The target is a thioredoxin domain-containing protein from candidate-phyla bacteria, and the sequence shown may be one domain of it: MLLFFYGEECPHCHRMMPLLDRLEAEHSVKFQRLETWHNAENARKLKEYDPGGEKCGGVPFFFNINTQAFVCGEVAYEDLLPLIGDAEEADA

The starting binder is an 87-residue helical minibinder: MSLAERFEELSRRFRERLPELQSIAVGLNYAAVNVDEVSEEDAERLLRLAEDLFENGSPDEAAEEFERELREVFGEEGVRIFESARR

Here is the predicted structure of the unmutated complex.
């Protein structure tokens, strides 16, 4: 399962959304997109996967639950590719 | 209603009614998520301040007043999220 944590007012997050759209289309994967600045349930989930901020300490934050791979912050398209290494096959 | 639920509700009210103070809504959401890490006395003090700012606050000063109390209660980590929302 692939997660994208973001904040609604976060400019870095919004700049990543076209790249994420492209990644999903090109590799037939789907990210669960979780707004965390106005949604307490999603913010609690972010805290669960990034306890104490040890991985990222904020948003944008990309996480693969199955492999534990993550990406923190605004990055280039190619830097997202490790997130989906094993996820591309299961379109189910 | 729990303190977490009160913070969440007030956060929604800020976002809906006072969009120029959306940073306070973000800070209240943070407080809802982390309320169990601080004393009830401190959390209640922050909640009461936010309620007063909602009803009576000067928009130009409300964010600074909220930030000071947020820092007192939740430290620099809480303020970091709040400041990110102001940009």
């Amino acid at each position: 399962m692939l997660l994208f944590f973001y904040g609604e007012e976060c400019p870095h997050c919004h700049r990543m959304m076209p790249l994420l759209d492209r990644l999903e289309a090109e590799h037939s994967v789907k990210f669960q997109r979780l707004e965390t600045w106005h949604n307490a349930e999603n913010a609690r989930k972010l805290k669960e996967y990034d306890p104490g901020g040890e991985k990222c300490g904020g948003v944008p934050f990309f996480f693969n639950i199955n492999t534990q791979a993550f990406v923190c912050g605004e990055v280039a398209y190619e830097d997202l590719l490790p997130l989906i290494g094993d996820a591309e096959e299961a379109d189910a | 209603m729990s303190l977490a639920e009160r913070f969440e509700e007030l956060s929604r009210r800020f976002r809906e009614r006072l969009p120029e103070l959306q940073s306070i809504a973000v800070g209240l959401n943070y407080a809802a998520v982390n309320v169990d890490e601080v004393s009830e006395e401190d959390a209640e003090r922050l909640l009461r301040l936010a309620e007063d700012l909602f009803e009576n606050g000067s928009p130009d000063e409300a964010a600074e007043e909220f930030e000071r109390e947020l820092r007192e209660v939740f430290g620099e980590e809480g303020v970091r999220i709040f400041e990110s929302a102001r940009r």

No binder described here has been made or tested; structures and binding effects alike are computed predictions.

The site combines a helix and nearby loops. The target helix offers A40, A43, R44 and K47: a small nonpolar strip edged with positive charge. The loops add acidic E8 and E9, then T36, W37, H38 and N39, and a glycine-rich stretch at G52, G53 and G57. E8 and E9 sit just before a C-P-H-C motif, the kind of paired-cysteine motif typical of thioredoxin-like proteins.

The starting binder covers this site mainly with helices 1 and 2. On helix 1, binder E8 pairs with target R44 and rests on A40, while R15 pairs with target E8 and lies against H38. On helix 2, Q22 meets E9, V26 meets W37, and V33 covers A40, A43 and R44. N29 hydrogen-bonds through its side chain to the target backbone at T36 and A40; N34 and E37 both engage K47. From helix 5, S84 and A85 touch W37.

Each variant below is compared with the reference, meaning the best design so far.

## R to Q at position 87

R87 is the last residue of the binder, in a loop after helix 5, and has no lasting contact with the target. The mutation swaps a positive charge for a neutral polar side chain. The R to Q substitution is predicted to enhance affinity for the target, by a plain margin, so Q87 enters the reference. In the model, Q87 only grazes target E9. That contact is too slight to account for the gain, and the cause stays open.

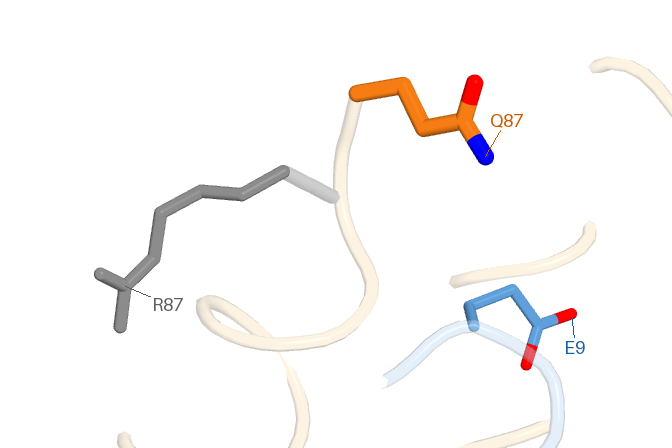
R to Q at position 87, with the old binder laid onto the new pose: old side chain gray, new one orange, target residue E9 blue. Only one of the repeated predictions is pictured each time, with dashes for its possible hydrogen bonds; the text goes by what most predictions agree on, which may be fewer bonds.

## R to H at position 15

R15 sits on helix 1, where it forms a salt bridge with target E8 and lies against H38. The mutation puts a shorter, aromatic side chain there. Note: R to H at position 15 is expected to weaken the complex with the target severely, and the reference keeps R15. The model gives no reliable placement for this variant, so H15's contacts cannot be read. A likely factor is the loss of arginine's full positive charge beside an acidic loop.

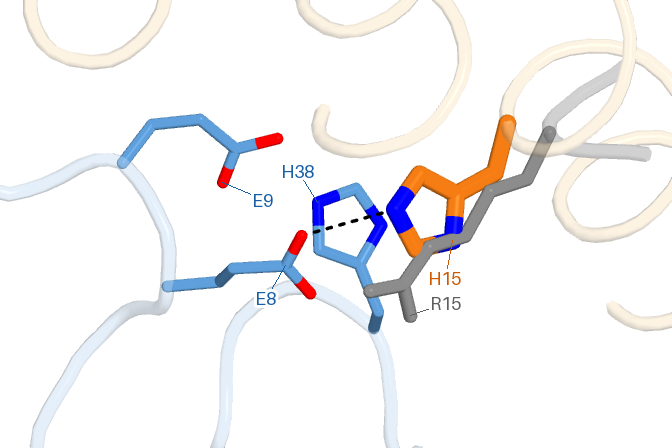
R to H at position 15, with target residues E8, E9 and H38.

## E to H at position 8

Binder E8, also on helix 1, rests on target A40 and forms a salt bridge with R44. The mutation replaces its acid with an imidazole ring. E to H at position 8, compared with the reference, is predicted to reduce affinity for the target by a large margin; E8 stays. H8 makes only light contact with H38 and A40, and the link to R44 is gone. Histidine has no negative charge to offer R44, which probably explains much of the loss.

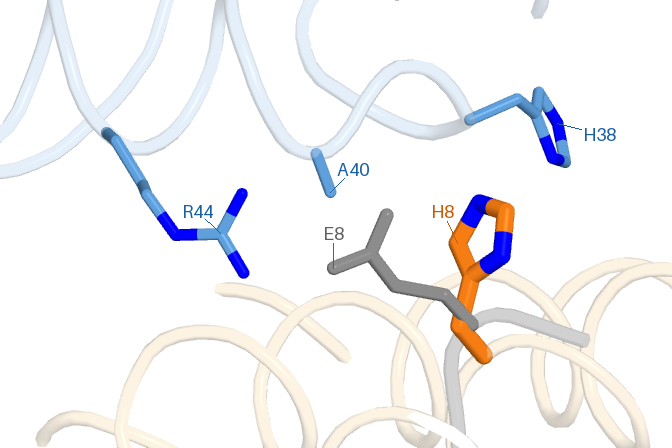
E to H at position 8, with target residues H38, A40 and R44.

## Q to M at position 22

Q22 lies near the start of helix 2, against target E9. The mutation keeps a long, flexible side chain but makes it nonpolar. The Q to M variant shows much poorer predicted binding, and the reference is unchanged. The pose is too uncertain to say where M22 goes. Methionine cannot hydrogen-bond as glutamine's amide can, so it is probably a poorer neighbor for a charged glutamate.

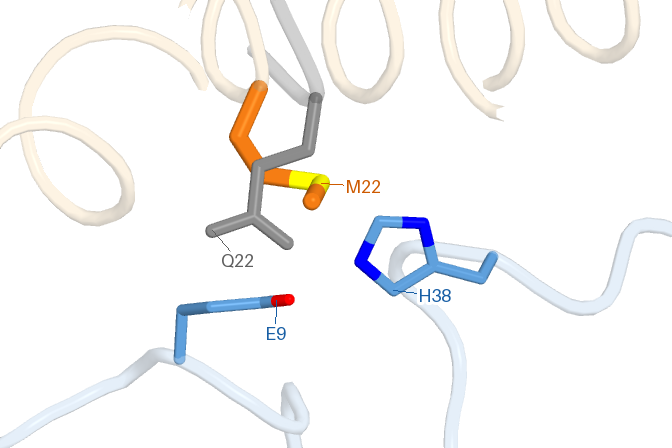
Q to M at position 22, with target residues E9 and H38.

## E to Y at position 8

This variant returns to binder E8, with its contact on target A40 and its salt bridge to R44. The mutation brings in a large aromatic side chain. Relative to the reference, E to Y at position 8 is predicted to bind far worse, so E8 is retained. No dependable pose emerges, and new contacts for Y8 cannot be claimed. Like histidine at this position, tyrosine lacks the negative charge that suits R44, which is the simplest inference for both results.

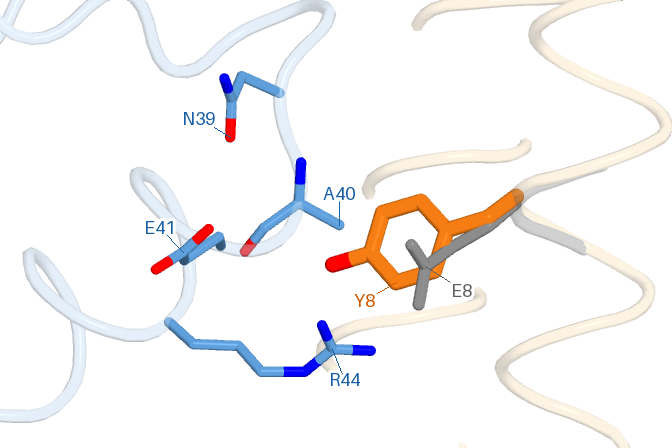
E to Y at position 8, with the variant laid onto the earlier design's pose and target residues N39, A40, E41 and R44.

## E to L at position 77

E77 is on helix 5 and has no settled contact with the target. The mutation exchanges its charge for a branched, nonpolar side chain. If E to L at position 77 were made, binding of this binder to the target would be expected to improve, plainly so; L77 joins Q87 in the reference. L77 now lies across target G52, G53 and G57, adding a contact region that the starting design leaves unused. A nonpolar side chain probably suits this glycine surface better than a charged one, which would have to give up water.

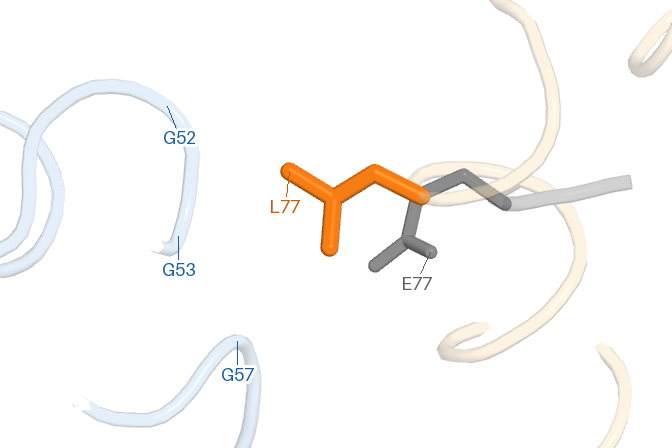
E to L at position 77, with target residues G52, G53 and G57.

## R to H at position 15, with L77 in place

The same mutation is now made on the updated reference. Here R15 still lies against target H38, but its salt bridge to E8 no longer appears in the model. The R to H substitution is predicted to reduce affinity for the target, this time by a plain rather than a large margin. R15 stays. H15 keeps the contact with H38, so that contact alone does not secure predicted binding. Weaker positive charge near E8 and E9 remains a plausible reason.

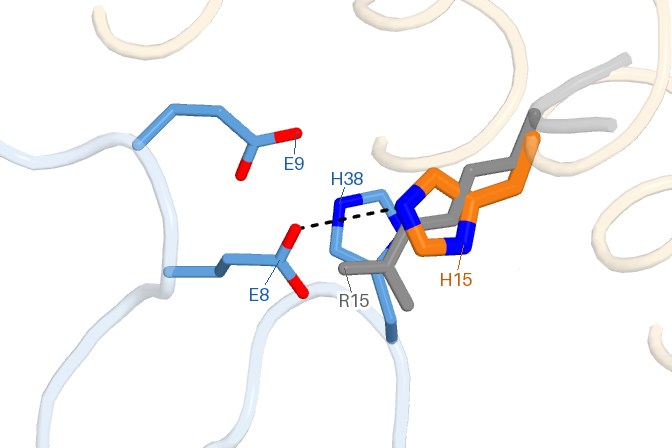
R to H at position 15, with target residues E8, E9 and H38.

## A to Y at position 85

A85 is on helix 5, near the binder's end, and its small side chain rests against target W37. The mutation introduces a large aromatic ring. Note: A to Y at position 85 is expected to weaken the complex with the target, plainly though not drastically, and A85 remains. Y85 still meets W37 and also reaches E9. More contact does not bring better predicted binding here; the added bulk may cost more than it returns.

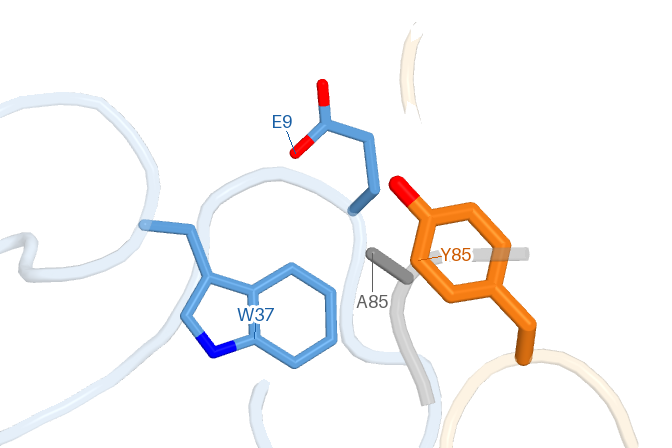
A to Y at position 85, with the old binder laid onto the new pose and target residues E9 and W37.

## R to S at position 15

R15 again starts from its contact with target H38. The mutation leaves a short, uncharged side chain. R to S at position 15, compared with the reference, is predicted to reduce affinity for the target by a large margin; R15 is kept. S15 does gain a hydrogen bond to H38, but binder Q22 loses its contact with E9. Serine has neither the length nor the positive charge of arginine, and one hydrogen bond probably cannot make up for both.

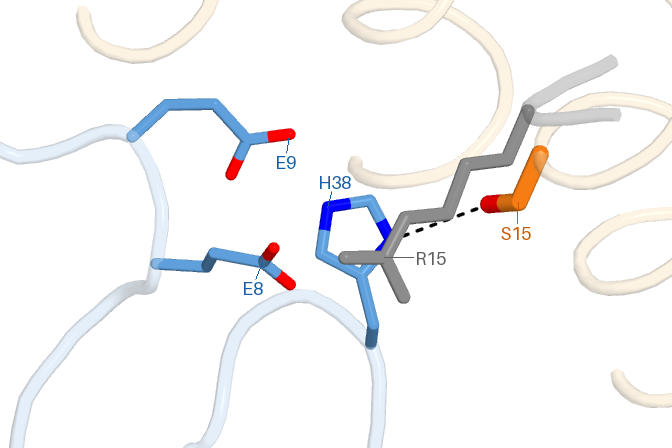
R to S at position 15, with target residues E8, E9 and H38.

## V to Y at position 33

V33 sits mid-interface on helix 2, covering target A40, A43 and R44, while its backbone hydrogen-bonds to K47. The mutation puts a much larger side chain in this central spot. The V to Y variant shows much poorer predicted binding, and V33 stays. Y33 touches A43, R44 and K47 but loses A40 and the backbone hydrogen bond. Tyrosine is probably too big for the close approach valine allows.

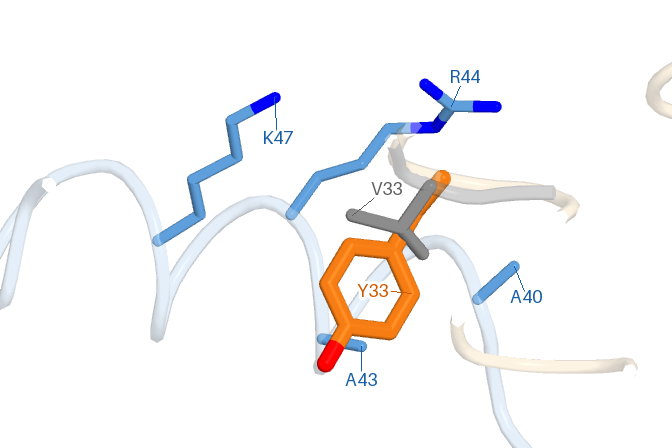
V to Y at position 33, with target residues A40, A43, R44 and K47.

## L to R at position 77

L77, carried in the reference, lies on target G52, G53 and G57. The mutation puts a long, positively charged side chain in its place. Relative to the reference, L to R at position 77 is predicted to bind less well, by a plain margin, so L77 is retained. R77 finds no lasting contact with the target, much like the original glutamate. With either charge at this position the glycine contact is missing, which points to a preference for a nonpolar side chain.

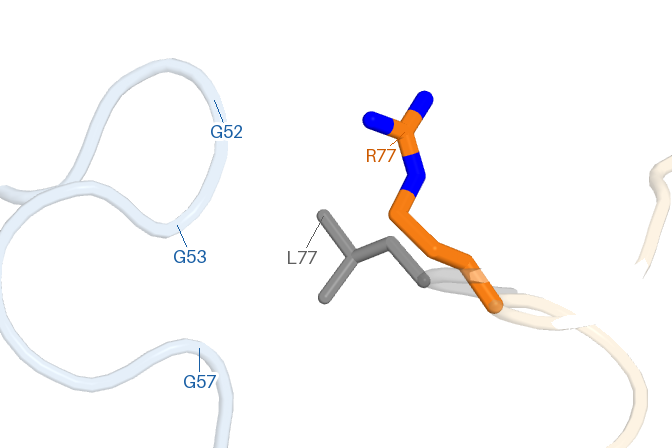
L to R at position 77, with target residues G52, G53 and G57.

## A to K at position 85

A85 rests against target W37, as before. The mutation adds a long, positively charged chain. If A to K at position 85 were made, binding of this binder to the target would be expected to suffer badly, and A85 stays. K85 leaves W37 and only brushes G57 and G73, while binder L77 loses its hold on G57. Lysine and tyrosine are both far larger than alanine, so size is the likeliest problem they share.

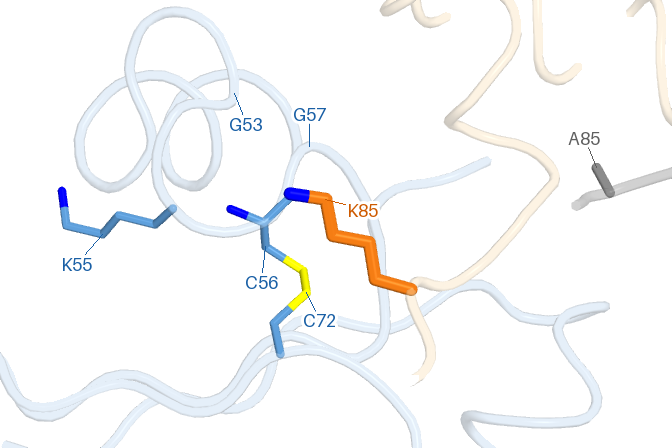
A to K at position 85, with the old binder laid onto the new pose and target residues G53, K55, C56, G57 and C72.

## A to I at position 25

A25, on helix 2, comes only lightly into contact with target W37 and H38. The mutation adds a bulky, branched nonpolar side chain. The A to I substitution is predicted to reduce affinity for the target by a large margin, leaving A25 in the reference. I25 presses firmly on H38, yet binder E8 and N29 both lose contact with A40, including N29's hydrogen bond to its backbone. The extra bulk probably disturbs the helix packing around it.

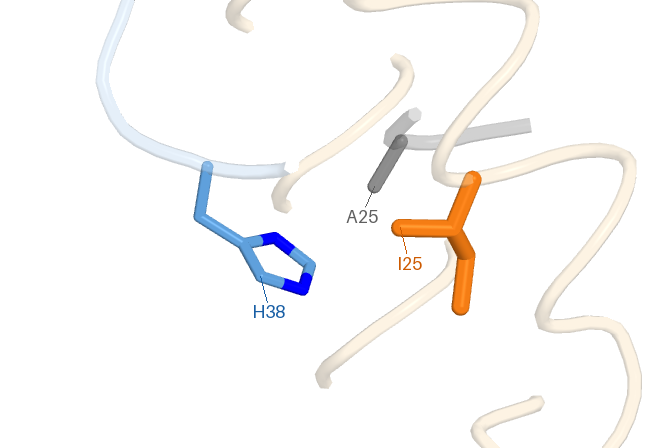
A to I at position 25, with target residue H38.

## S to Y at position 84

S84, on helix 5, sits against target W37. The mutation replaces a small polar side chain with a large aromatic one. Note: S to Y at position 84 is expected to weaken the complex with the target severely; S84 stays. Y84 still packs against W37, joined there by binder I81, while L77 loses G52. These changes do not fully explain so large a drop, though tyrosine's size is a reasonable suspect.

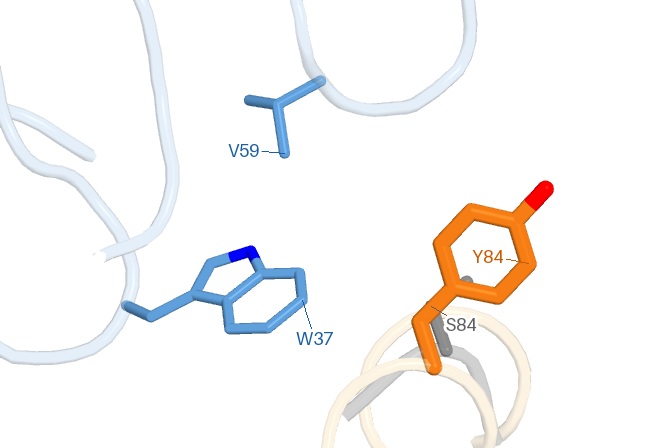
S to Y at position 84, with target residues W37 and V59.

## V to A at position 26

V26, on helix 2, packs against target W37. The mutation trims that side chain. V to A at position 26, compared with the reference, is predicted to reduce affinity for the target by a large margin, so V26 is kept. A26 has only slight contact with W37 and H38. Binder I81 moves onto W37, but Q22 loses E9 and L77 loses G52. Alanine probably offers too little nonpolar surface to hold the tryptophan.

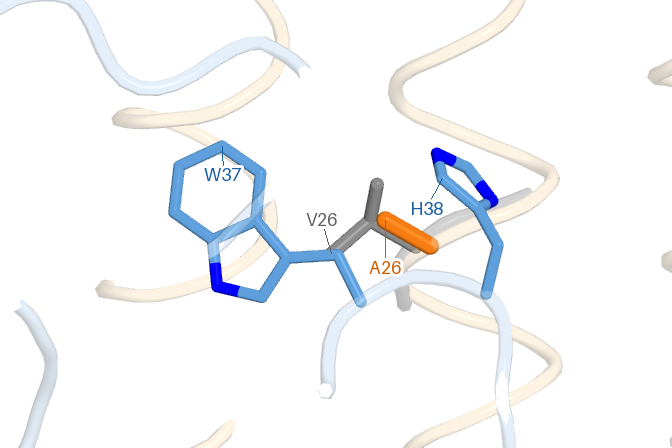
V to A at position 26, with target residues W37 and H38.

## A to V at position 25

A25 again begins with light contact to target W37 and H38. The mutation adds a smaller branched side chain than isoleucine. The A to V variant shows much poorer predicted binding, and the reference keeps A25. V25 packs against H38, and no other contact change stands out. As with isoleucine, a fuller contact with H38 comes with a large predicted loss, so bulk at this position is the probable fault.

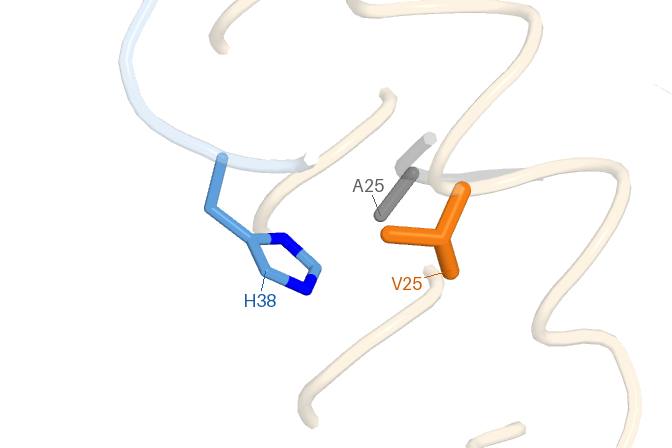
A to V at position 25, with target residue H38.

## The resulting design

The best design overall is the starting binder with two mutations, R to Q at position 87 and E to L at position 77. It is predicted to bind far better than the start: MSLAERFEELSRRFRERLPELQSIAVGLNYAAVNVDEVSEEDAERLLRLAEDLFENGSPDEAAEEFERELREVFGELGVRIFESARQ

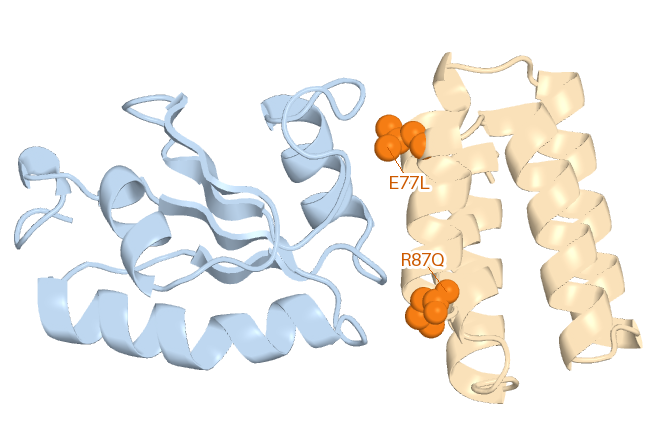
The whole final complex, with the target pale blue, the binder pale orange, and the side chains that differ from the start shown as orange spheres.

## What this site asks of a binder

The predictions favor an acid at position 8, facing target R44: both aromatic replacements, neither carrying a negative charge, fare far worse. Position 15 favors arginine near the acidic loop, since histidine and serine both lose, even when they touch H38. Position 22 favors a polar glutamine beside E9 over methionine.

On helix 2, size matters in both directions. Position 26 needs enough nonpolar bulk to cover W37, and position 33 favors compact valine over tyrosine along A40 and A43. Position 25 should stay small. N29, N34 and E37 make polar contacts with the target backbone and K47; they were never varied, so keeping them is prudent rather than proven.

On helix 5, position 77 favors a nonpolar side chain over the glycines and disfavors either charge. Positions 84 and 85 favor small residues against W37. Glutamine at position 87 is preferred to arginine, for reasons the contacts leave unclear.

The broad caution is against large side chains where the helices already sit close to the target. Several variants gain or keep a contact and still show a predicted loss of affinity, so a new contact counts only if its neighbors keep theirs.